# Designing a minibinder against a Bacillus ArpU family regulator

The target is an ArpU family phage packaging/lysis transcriptional regulator from Bacillus.

Target sequence: MNQLSFFEDIDEKEMRRLVVKELKNYKALCVRMKNQEEQAQAGGIILFPKMKGDDKNHEIRFKQIERTLKHALDEDERRIIEMKYLGNEKVKDSYVYNELMMRRDNFYENKKNAIRLIATALGII

Starting binder sequence: MTEKERMTELYRHLRRLFAQAMARGIDTLDGVVAYIRQNLPLSPDDLAEAREATGNRLRATRERQ

Computed backbone of the complex, before any changes:
């Protein structure tokens, strides 16, 4: 029958994969922005070769992800994303919710919500 | 207030009291739980929850160091 629910079926696993990929890119973009600031302060020096045809929208991508993390998430959601995906070491979910003193069920609800909100803000869904 | 909202608020208090205990040099499970009991009235069930959460937090911190 053609009666669709009020809700779309979303491939949650694919959505999460794409969001996580963008968050890992954001880590590198943060470092890029710092390196570029240092080069500008040194008078616009060029230290490293550039590949021909590389994507040049790095600053826009950085700013959009930064804005998303600052404005689309509440504090608990942001803490989870920062500890789980933006830190220097890969950590278990249990480390994160124990360190944040957050109940396990609340942690997974917040994590799921955070990922969906990031996906929405970035236009992935 | 729902039970979920009550537990969320409880955990906010536990985070605050844990940080206060640490600042006072109290870093054992029994010590932190005693500090919590002195500073937050808790039912026996909520005290058990606080002890479990505190133990988990202390264990997590130890494993990262």
């Amino acid at each position: 029958m053609n009666q669709l629910s009020f809700f779309e079926d979303i491939d949650e696993k694919e959505m999460r994969r794409l969001v996580v990929k963008e968050l890992k890119n954001y880590k590198a973009l943060c470092v890029r922005m710092k390196n570029q600031e240092e080069q500008a302060q040194a008078g616009g020096i060029i230290l490293f070769p550039k590949m021909k045809g590389d994507d040049k929208n790095h600053e826009i991508r950085f700013k959009q992800i930064e804005r998303t993390l600052k404005h689309a998430l509440d504090e608990d959601e942001r803490r989870i994303i920062e500890m789980k995906y933006l830190g220097n070491e890969k950590v278990k979910d249990s480390y994160v919710y124990n360190e944040l003193m957050m109940r396990r069920d609340n942690f997974y609800e917040n994590k799921k919500n955070a990922i969906r909100l990031i996906a929405t803000a970035l236009g992935i869904i | 207030m729902t039970e979920k909202e009550r537990m969320t608020e409880l955990y906010r208090h536990l985070r605050r009291l844990f940080a206060q205990a640490m600042a006072r040099g109290i870093d054992t499970l029994d010590g932190v739980v005693a500090y919590i009991r002195q500073n937050l009235p808790l039912s026996p069930d909520d005290l058990a929850e606080a002890r479990e959460a505190t133990g988990n937090r202390l264990r997590a911190t130890r494993e990262r160091q």

Every structure and change in binding described here is a computed prediction, plausible perhaps, but never measured.

## 1. What does Y11M+N56I+A60W do to the starting binder?

Tyr11, on the binder's first helix, rests against target Met101, Met102 and Arg103. On its third helix, Asn56 meets target Asn98 and Ala60 meets target Tyr95. Predicted affinity falls sharply, so the starting design remains the parent sequence. No reliable binding arrangement emerges. Losing the aromatic ring or crowding position 60 could be responsible.

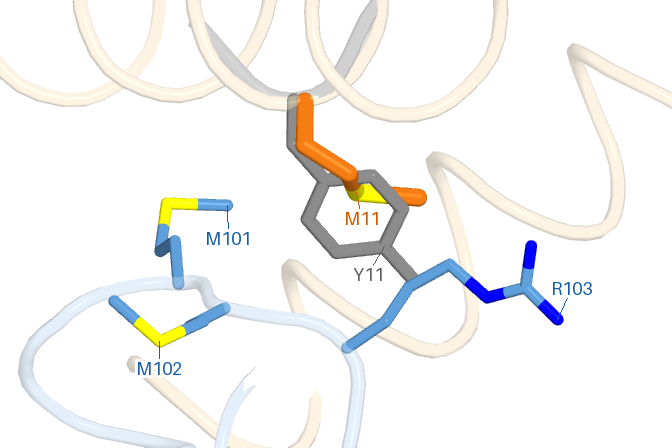
Y11M is overlaid on the earlier pose, with the old side chain gray, the new one orange, and target Met101, Met102 and Arg103 blue. Throughout, dashed lines are the polar contacts of just the one model drawn; the text follows the consensus of the predictions, so the two can differ.

## 2. How does T8N+R57Y+A60Y fare?

Binder Thr8 grazes target Asn106, and binder Ala60 touches target Tyr95. Binder Arg57 lies against target Met101 and holds target Glu99 through a salt bridge and a hydrogen bond to its backbone. The variant is predicted to destabilize the complex greatly and is dropped. Its placement is uncertain, but tyrosine cannot replace arginine's charge, a likely cost.

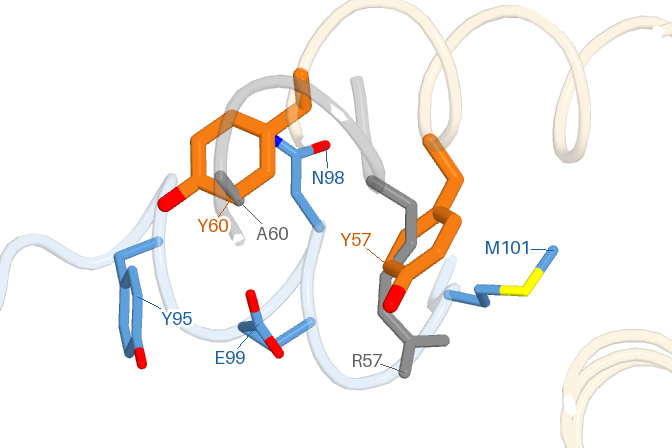
R57Y and A60Y appear with target Tyr95, Asn98, Glu99 and Met101.

## 3. What happens with R15V+A60F+R64H?

Binder Arg15 hydrogen-bonds to the backbone of target Leu100 and Met101, near the target's similarly charged Arg79. Binder Ala60 and Arg64 touch target Tyr95, and Arg64 pairs with target Glu89. Predicted affinity drops steeply, and the parent sequence stays. The new contacts are unclear, though valine's side chain cannot donate hydrogen bonds, and mostly neutral histidine is probably a poor partner for glutamate.

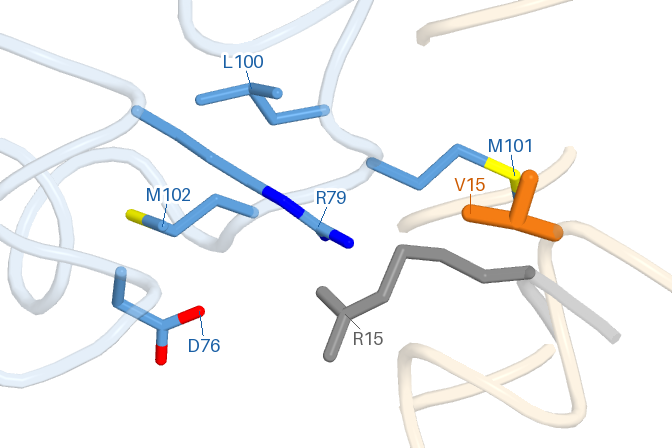
R15V is shown near target Asp76, Arg79, Leu100 and Met101.

## 4. Where does K4I+R15Y+R64V lead?

Binder Lys4 and Arg64 form salt bridges with target Glu109 and Glu89, respectively, while binder Arg15 reaches the target backbone at Leu100 and Met101. The modelled complex is far less stable, and the mutations are discarded. No dependable pose is found, possibly because salt bridges on both helices are removed together.

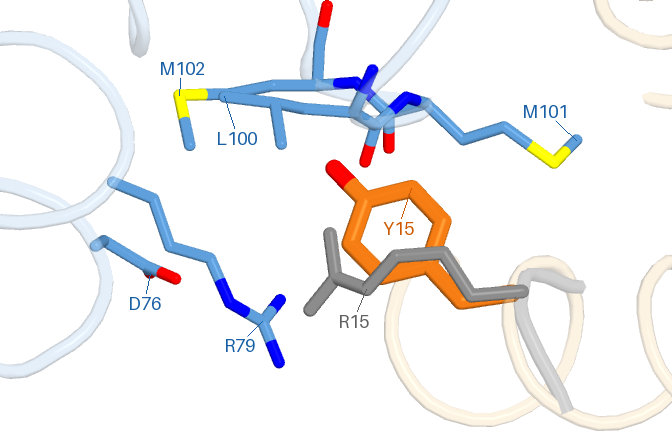
R15Y is laid onto the earlier pose beside target Arg79, Leu100 and Met101.

## 5. What comes of M7Y+L14I+R15S?

All three sit on the binder's first helix. Met7 leans on target Arg103, Leu14 brushes target Met101, and Arg15 bonds to the target backbone near Arg79. Predicted affinity rises sharply, and this becomes the parent sequence.

Tyr7 and Ile14 keep their predecessors' contacts, while Ser15 touches Met101 without the backbone bonds. Binder Lys4 gains hydrogen bonds with target Asn106 (through backbone) and Asn110, and binder Thr8 gains one with Asn106. These bonds may help, as may less repulsion from Arg79 in this pose, but no mutation can be credited alone.

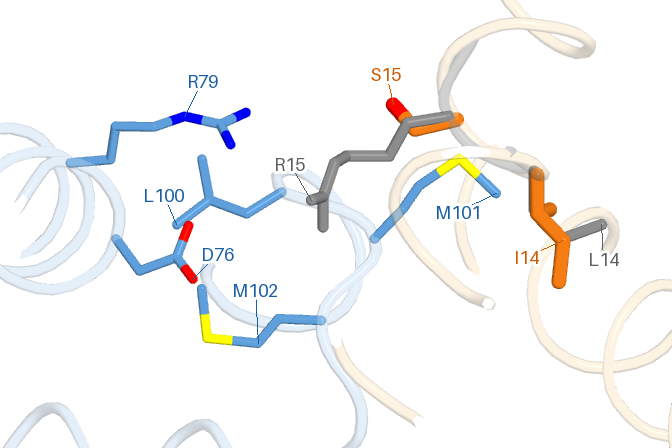
R15S and L14I appear with target Asp76, Arg79, Leu100 and Met101.

## 6. How does Y7F+S15Y+N56S affect the complex?

Binder Tyr7, Ser15 and Asn56 contact target Arg103, Met101 and Asn98, respectively. The mutations are predicted to destabilize the complex severely and are not kept. The binder cannot be placed reliably. Tyrosine at position 15 also featured in variant 4, suggesting that a rigid ring may fit poorly there.

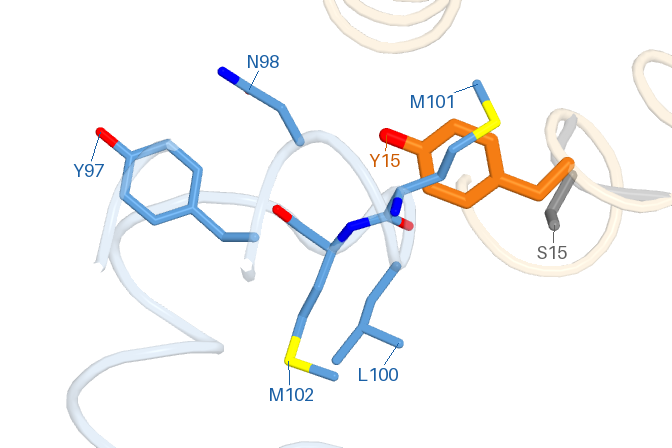
S15Y is superimposed on the earlier pose near target Asn98, Leu100 and Met101.

## 7. What is the effect of F18W+E49M+A53Y?

Target Met101 sits against binder Phe18 and just reaches binder Ala53. Glu49, on the binder's third helix, forms a salt bridge with target Arg103. Computed affinity falls a long way, leaving the parent sequence in place. No clear pose results. Larger rings may crowd Met101, and methionine cannot offset Arg103's charge.

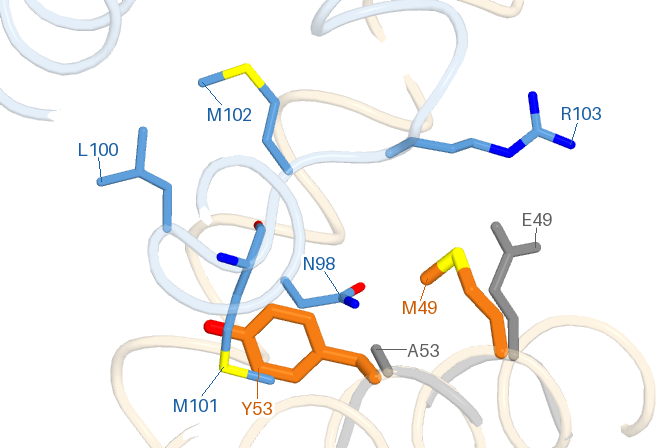
E49M and A53Y are overlaid on the earlier pose with target Met101, Met102 and Arg103.

## 8. What does Y7R+R12H+S15E change?

Binder Tyr7 lies along target Arg103, binder Arg12 pairs with target Asp76, and binder Ser15 touches target Met101. Predicted affinity falls heavily, and the variant is set aside.

Glu15 gains a salt bridge to target Arg79, but His12 offers Asp76 only a hydrogen bond, and Arg7 puts positive charge beside Arg103. Binder Lys4 also loses its hydrogen bonds. These costs apparently outweigh the new charge pair.

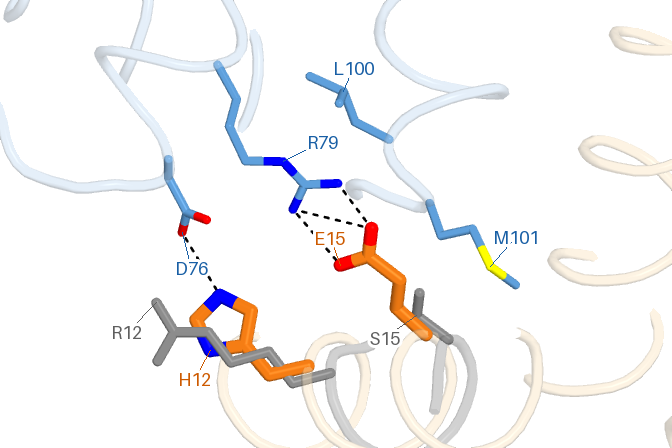
S15E and R12H are shown with target Asp76, Arg79, Leu100 and Met101.

## 9. How does Y11W+R57L+A60M compare with the parent sequence?

Binder Tyr11 covers the target loop from Met101 to Arg103, while binder Arg57 pairs with target Glu99 and binder Ala60 meets target Tyr95. The complex is predicted to be much less stable, so nothing carries forward. Its geometry is unresolved, but leucine cannot form the salt bridge. Every enlargement of Ala60 so far has also accompanied a loss, hinting at limited room.

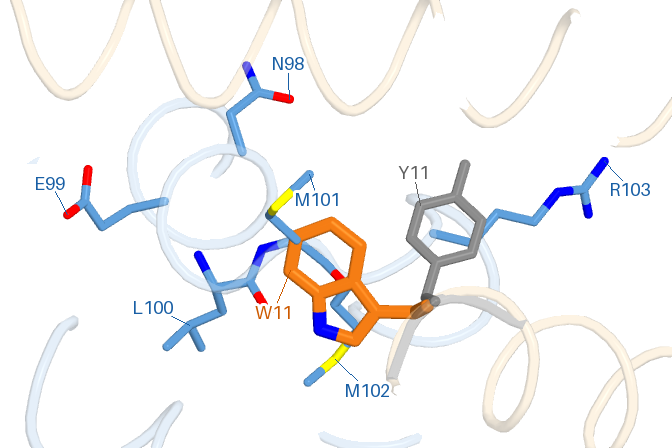
Y11W is laid onto the earlier pose beside target Met101, Met102 and Arg103.

## 10. What follows from Y11W+E49G+R57H?

Binder Tyr11 rests on that same loop, and binder Glu49 and Arg57 form salt bridges with target Arg103 and Glu99. Expected affinity plunges, and the parent sequence is retained. There is no trustworthy pose to inspect. Both charge pairs are probably lost, and glycine may loosen the third helix.

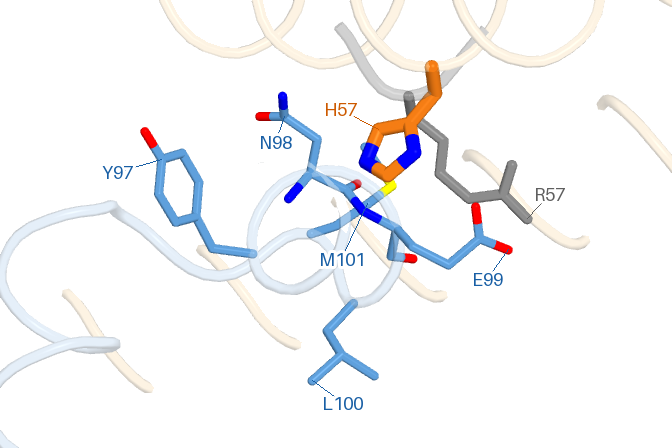
R57H is superimposed on the earlier pose near target Asn98, Glu99 and Met101.

## 11. How does the complex respond to K4N+F18L+N56S?

Binder Lys4 pairs with target Glu109 and hydrogen-bonds with target Asn106 and Asn110. Binder Phe18 and Asn56 touch target Met101 and Asn98. Strong destabilization is predicted, and the variant is dropped. No convincing arrangement appears. Shorter, neutral asparagine presumably cannot do lysine's job, and leucine may cover Met101 less fully.

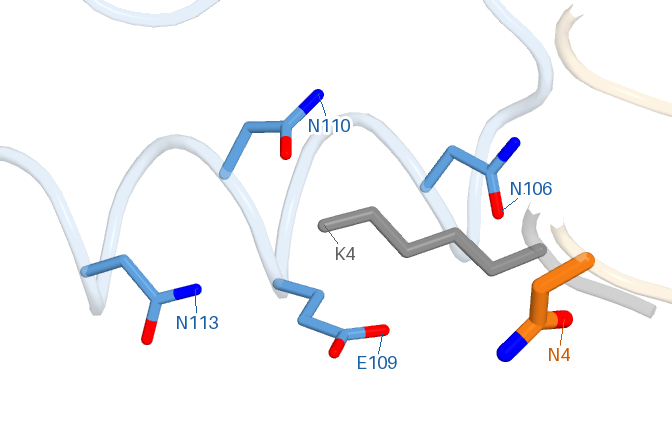
K4N is overlaid on the earlier pose with target Asn106, Glu109, Asn110 and Asn113.

## 12. What about K4F+Y7S+N56S?

Binder Lys4 makes polar contacts with target Asn106, Glu109 and Asn110, while binder Tyr7 and Asn56 lie against target Arg103 and Asn98. Predicted affinity falls far below that of the parent sequence, which stays. The binding mode is uncertain. Phenylalanine lacks lysine's charged tip, and the small serines probably give up packing.

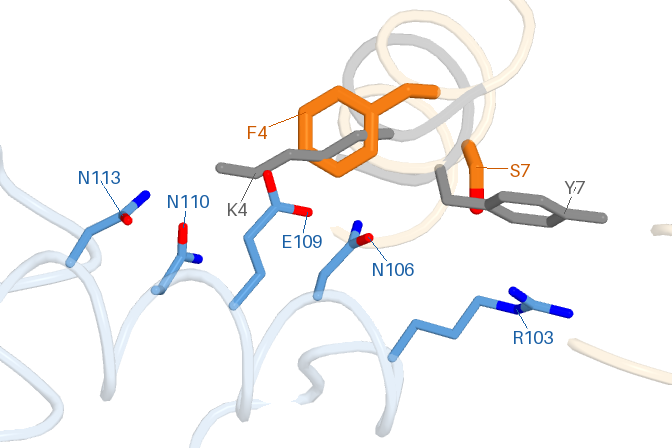
K4F and Y7S are laid onto the earlier pose near target Arg103, Asn106, Glu109 and Asn110.

## 13. What results from Y11R+S15R+A53V?

Binder Tyr11 lies across target Met101, Met102 and Arg103. Binder Ser15 touches Met101, which binder Ala53 only skims. The mutations are predicted to stabilize the complex, and the variant becomes the parent sequence.

The pose shifts. Arg11 pairs with target Asp76 and touches Met102. Arg15 forms salt bridges with target Glu75 and Asp76 and bonds to the backbone of target Leu100, while Val53 nestles against Met101 and Met102. Binder Lys4 trades target Glu109 for Asp74 and Glu77, and binder Thr8 hydrogen-bonds to Asp76. Engaging this acidic patch probably explains the gain. Arg15 is again near target Arg79, but its acidic partners may now offset the repulsion.

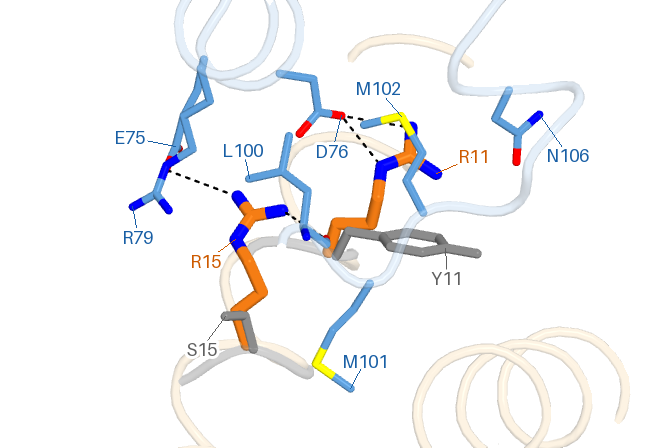
Y11R and S15R appear with target Glu75, Asp76, Arg79 and Met102, with the old binder laid onto the new pose.

## 14. What does I14L+L42M+L47A do?

Binder Ile14 contacts target Met101. Leu42, in a binder loop, and Leu47, on its third helix, make no lasting contact with the target. Predicted affinity rises, and all three mutations join the parent sequence.

Leu14 still touches Met101, Met42 and Ala47 have no consistent target partners, and binder Arg57 loses its hydrogen bond to the backbone of target Glu99. The contacts do not explain this gain.

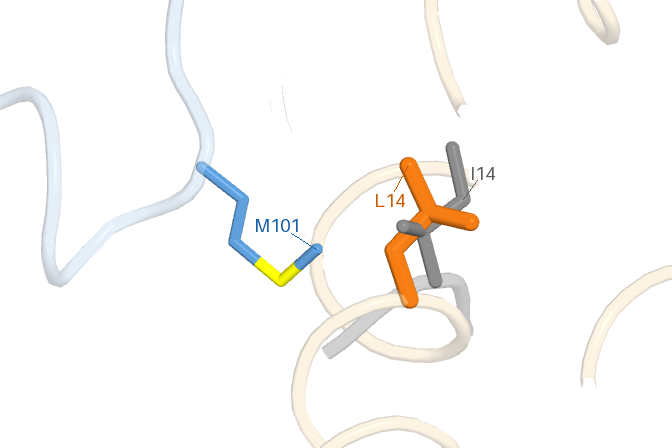
I14L is shown beside target Met101.

## 15. How does R11D+R12E+E49Q turn out?

Binder Arg11 pairs with target Asp76, touches target Met102 and hydrogen-bonds to target Asn106. Binder Arg12 pairs with target Glu75, and binder Glu49 rests against target Arg103. The variant is predicted to destabilize the complex greatly and is discarded. It has no well-defined pose, most likely because the new carboxylates would repel the acidic patch.

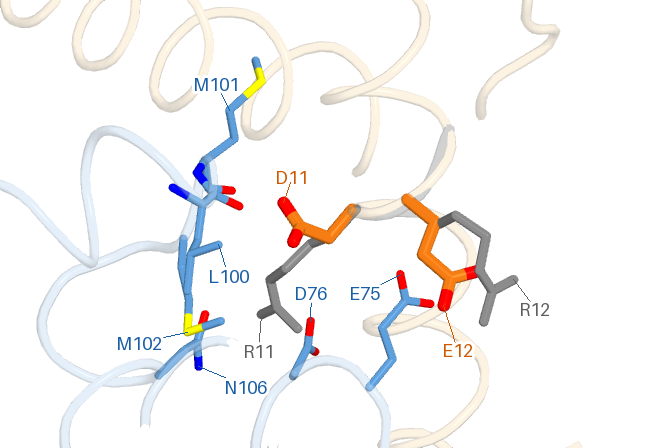
R11D and R12E are overlaid on the earlier pose with target Glu75, Asp76, Met102 and Asn106.

## 16. Where does R11Y+E49D+V53A leave the design?

Binder Arg11 holds target Asp76, binder Glu49 touches target Arg103, and binder Val53 sits against the target loop from Met101 to Arg103. Modelled affinity falls steeply, so the parent sequence stands.

Tyr11 returns to that loop, Asp49 makes no lasting contact, and Ala53 reaches only Met101. Binder Lys4 leaves target Asp74, Glu77 and Asn110 for Glu109. The binder seems to slip back toward its earlier arrangement, away from the acidic patch.

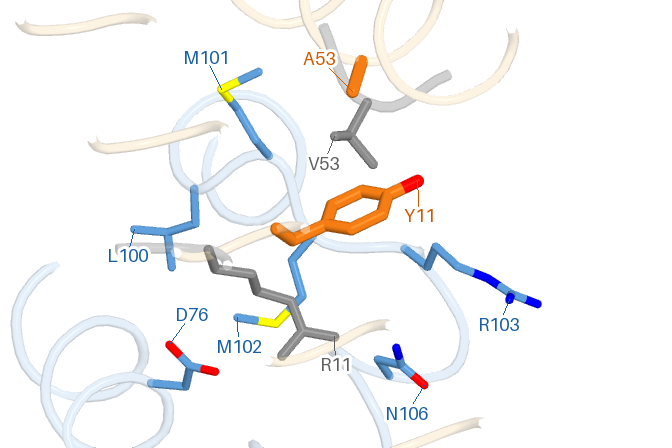
R11Y and V53A appear with target Asp76, Met101, Met102 and Arg103.

## 17. What happens with T8Y+E52Q+R64H?

Binder Thr8 hydrogen-bonds to target Asp76, and binder Glu52 touches target Arg103. Binder Arg64 lies against target Tyr95 and pairs with target Glu99. A large fall in affinity is predicted, and the mutations are not kept.

Tyr8 touches target Asp74 and Asp76 and bonds to the backbone of target Glu75. Gln52 loses Arg103, and His64 keeps only Tyr95. Binder Arg57 regains its bond to Glu99's backbone, but binder Lys4 loses target Asp74, Glu77 and Asn110. The bulky tyrosine may displace Lys4, with the new hydrogen bonds failing to repay the lost salt bridges.

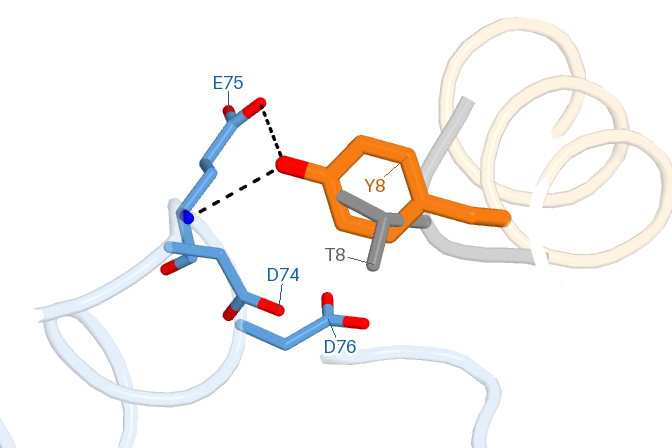
T8Y is shown with target Asp74, Glu75 and Asp76.

## Which design comes out best, and what does this target want?

Variant 14 is the best overall, with a confidently modelled interface and predicted affinity far above the start. Its net mutations are M7Y+Y11R+L42M+L47A+A53V, since positions 14 and 15 end with their original residues.

Final binder sequence: MTEKERYTELRRHLRRLFAQAMARGIDTLDGVVAYIRQNLPMSPDDAAEAREVTGNRLRATRERQ

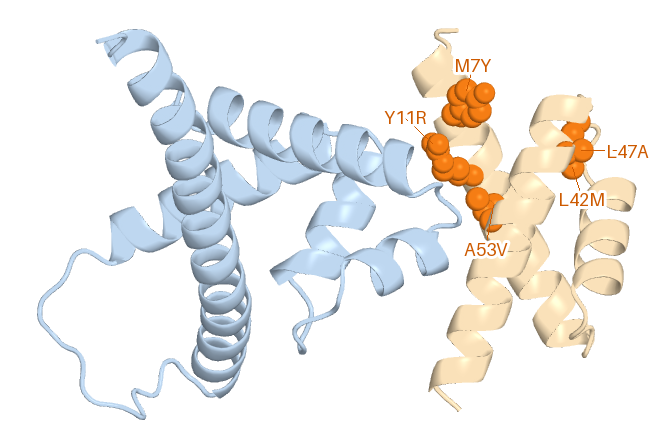
The final complex shows the target in pale blue and the binder in pale orange, with side chains that differ from the start as orange spheres.

The predictions favor a positively charged first helix facing the target's acidic stretch from Asp74 to Glu77. Binder Lys4, Arg11, Arg12 and Arg15 supply long, basic side chains, and small, polar Thr8 adds a hydrogen bond. Around target Met101, they favor hydrophobic packing from binder Leu14, Phe18 and Val53. Along the third helix, binder Glu49 and Glu52 lie against target Arg103, while binder Arg57 and Arg64 pair with target Glu99 and binder Ala60 stays small.

The predictions disfavor acidic residues at binder positions 11 and 12, loss of charge at 4, 57 or 64, aromatic rings at 8, 15 or 53, and added bulk at 60. Because every variant combines mutations, these preferences are inferences, and they can depend on the pose: Arg15 leaves in one predicted improvement and returns in another, where it finds acidic partners.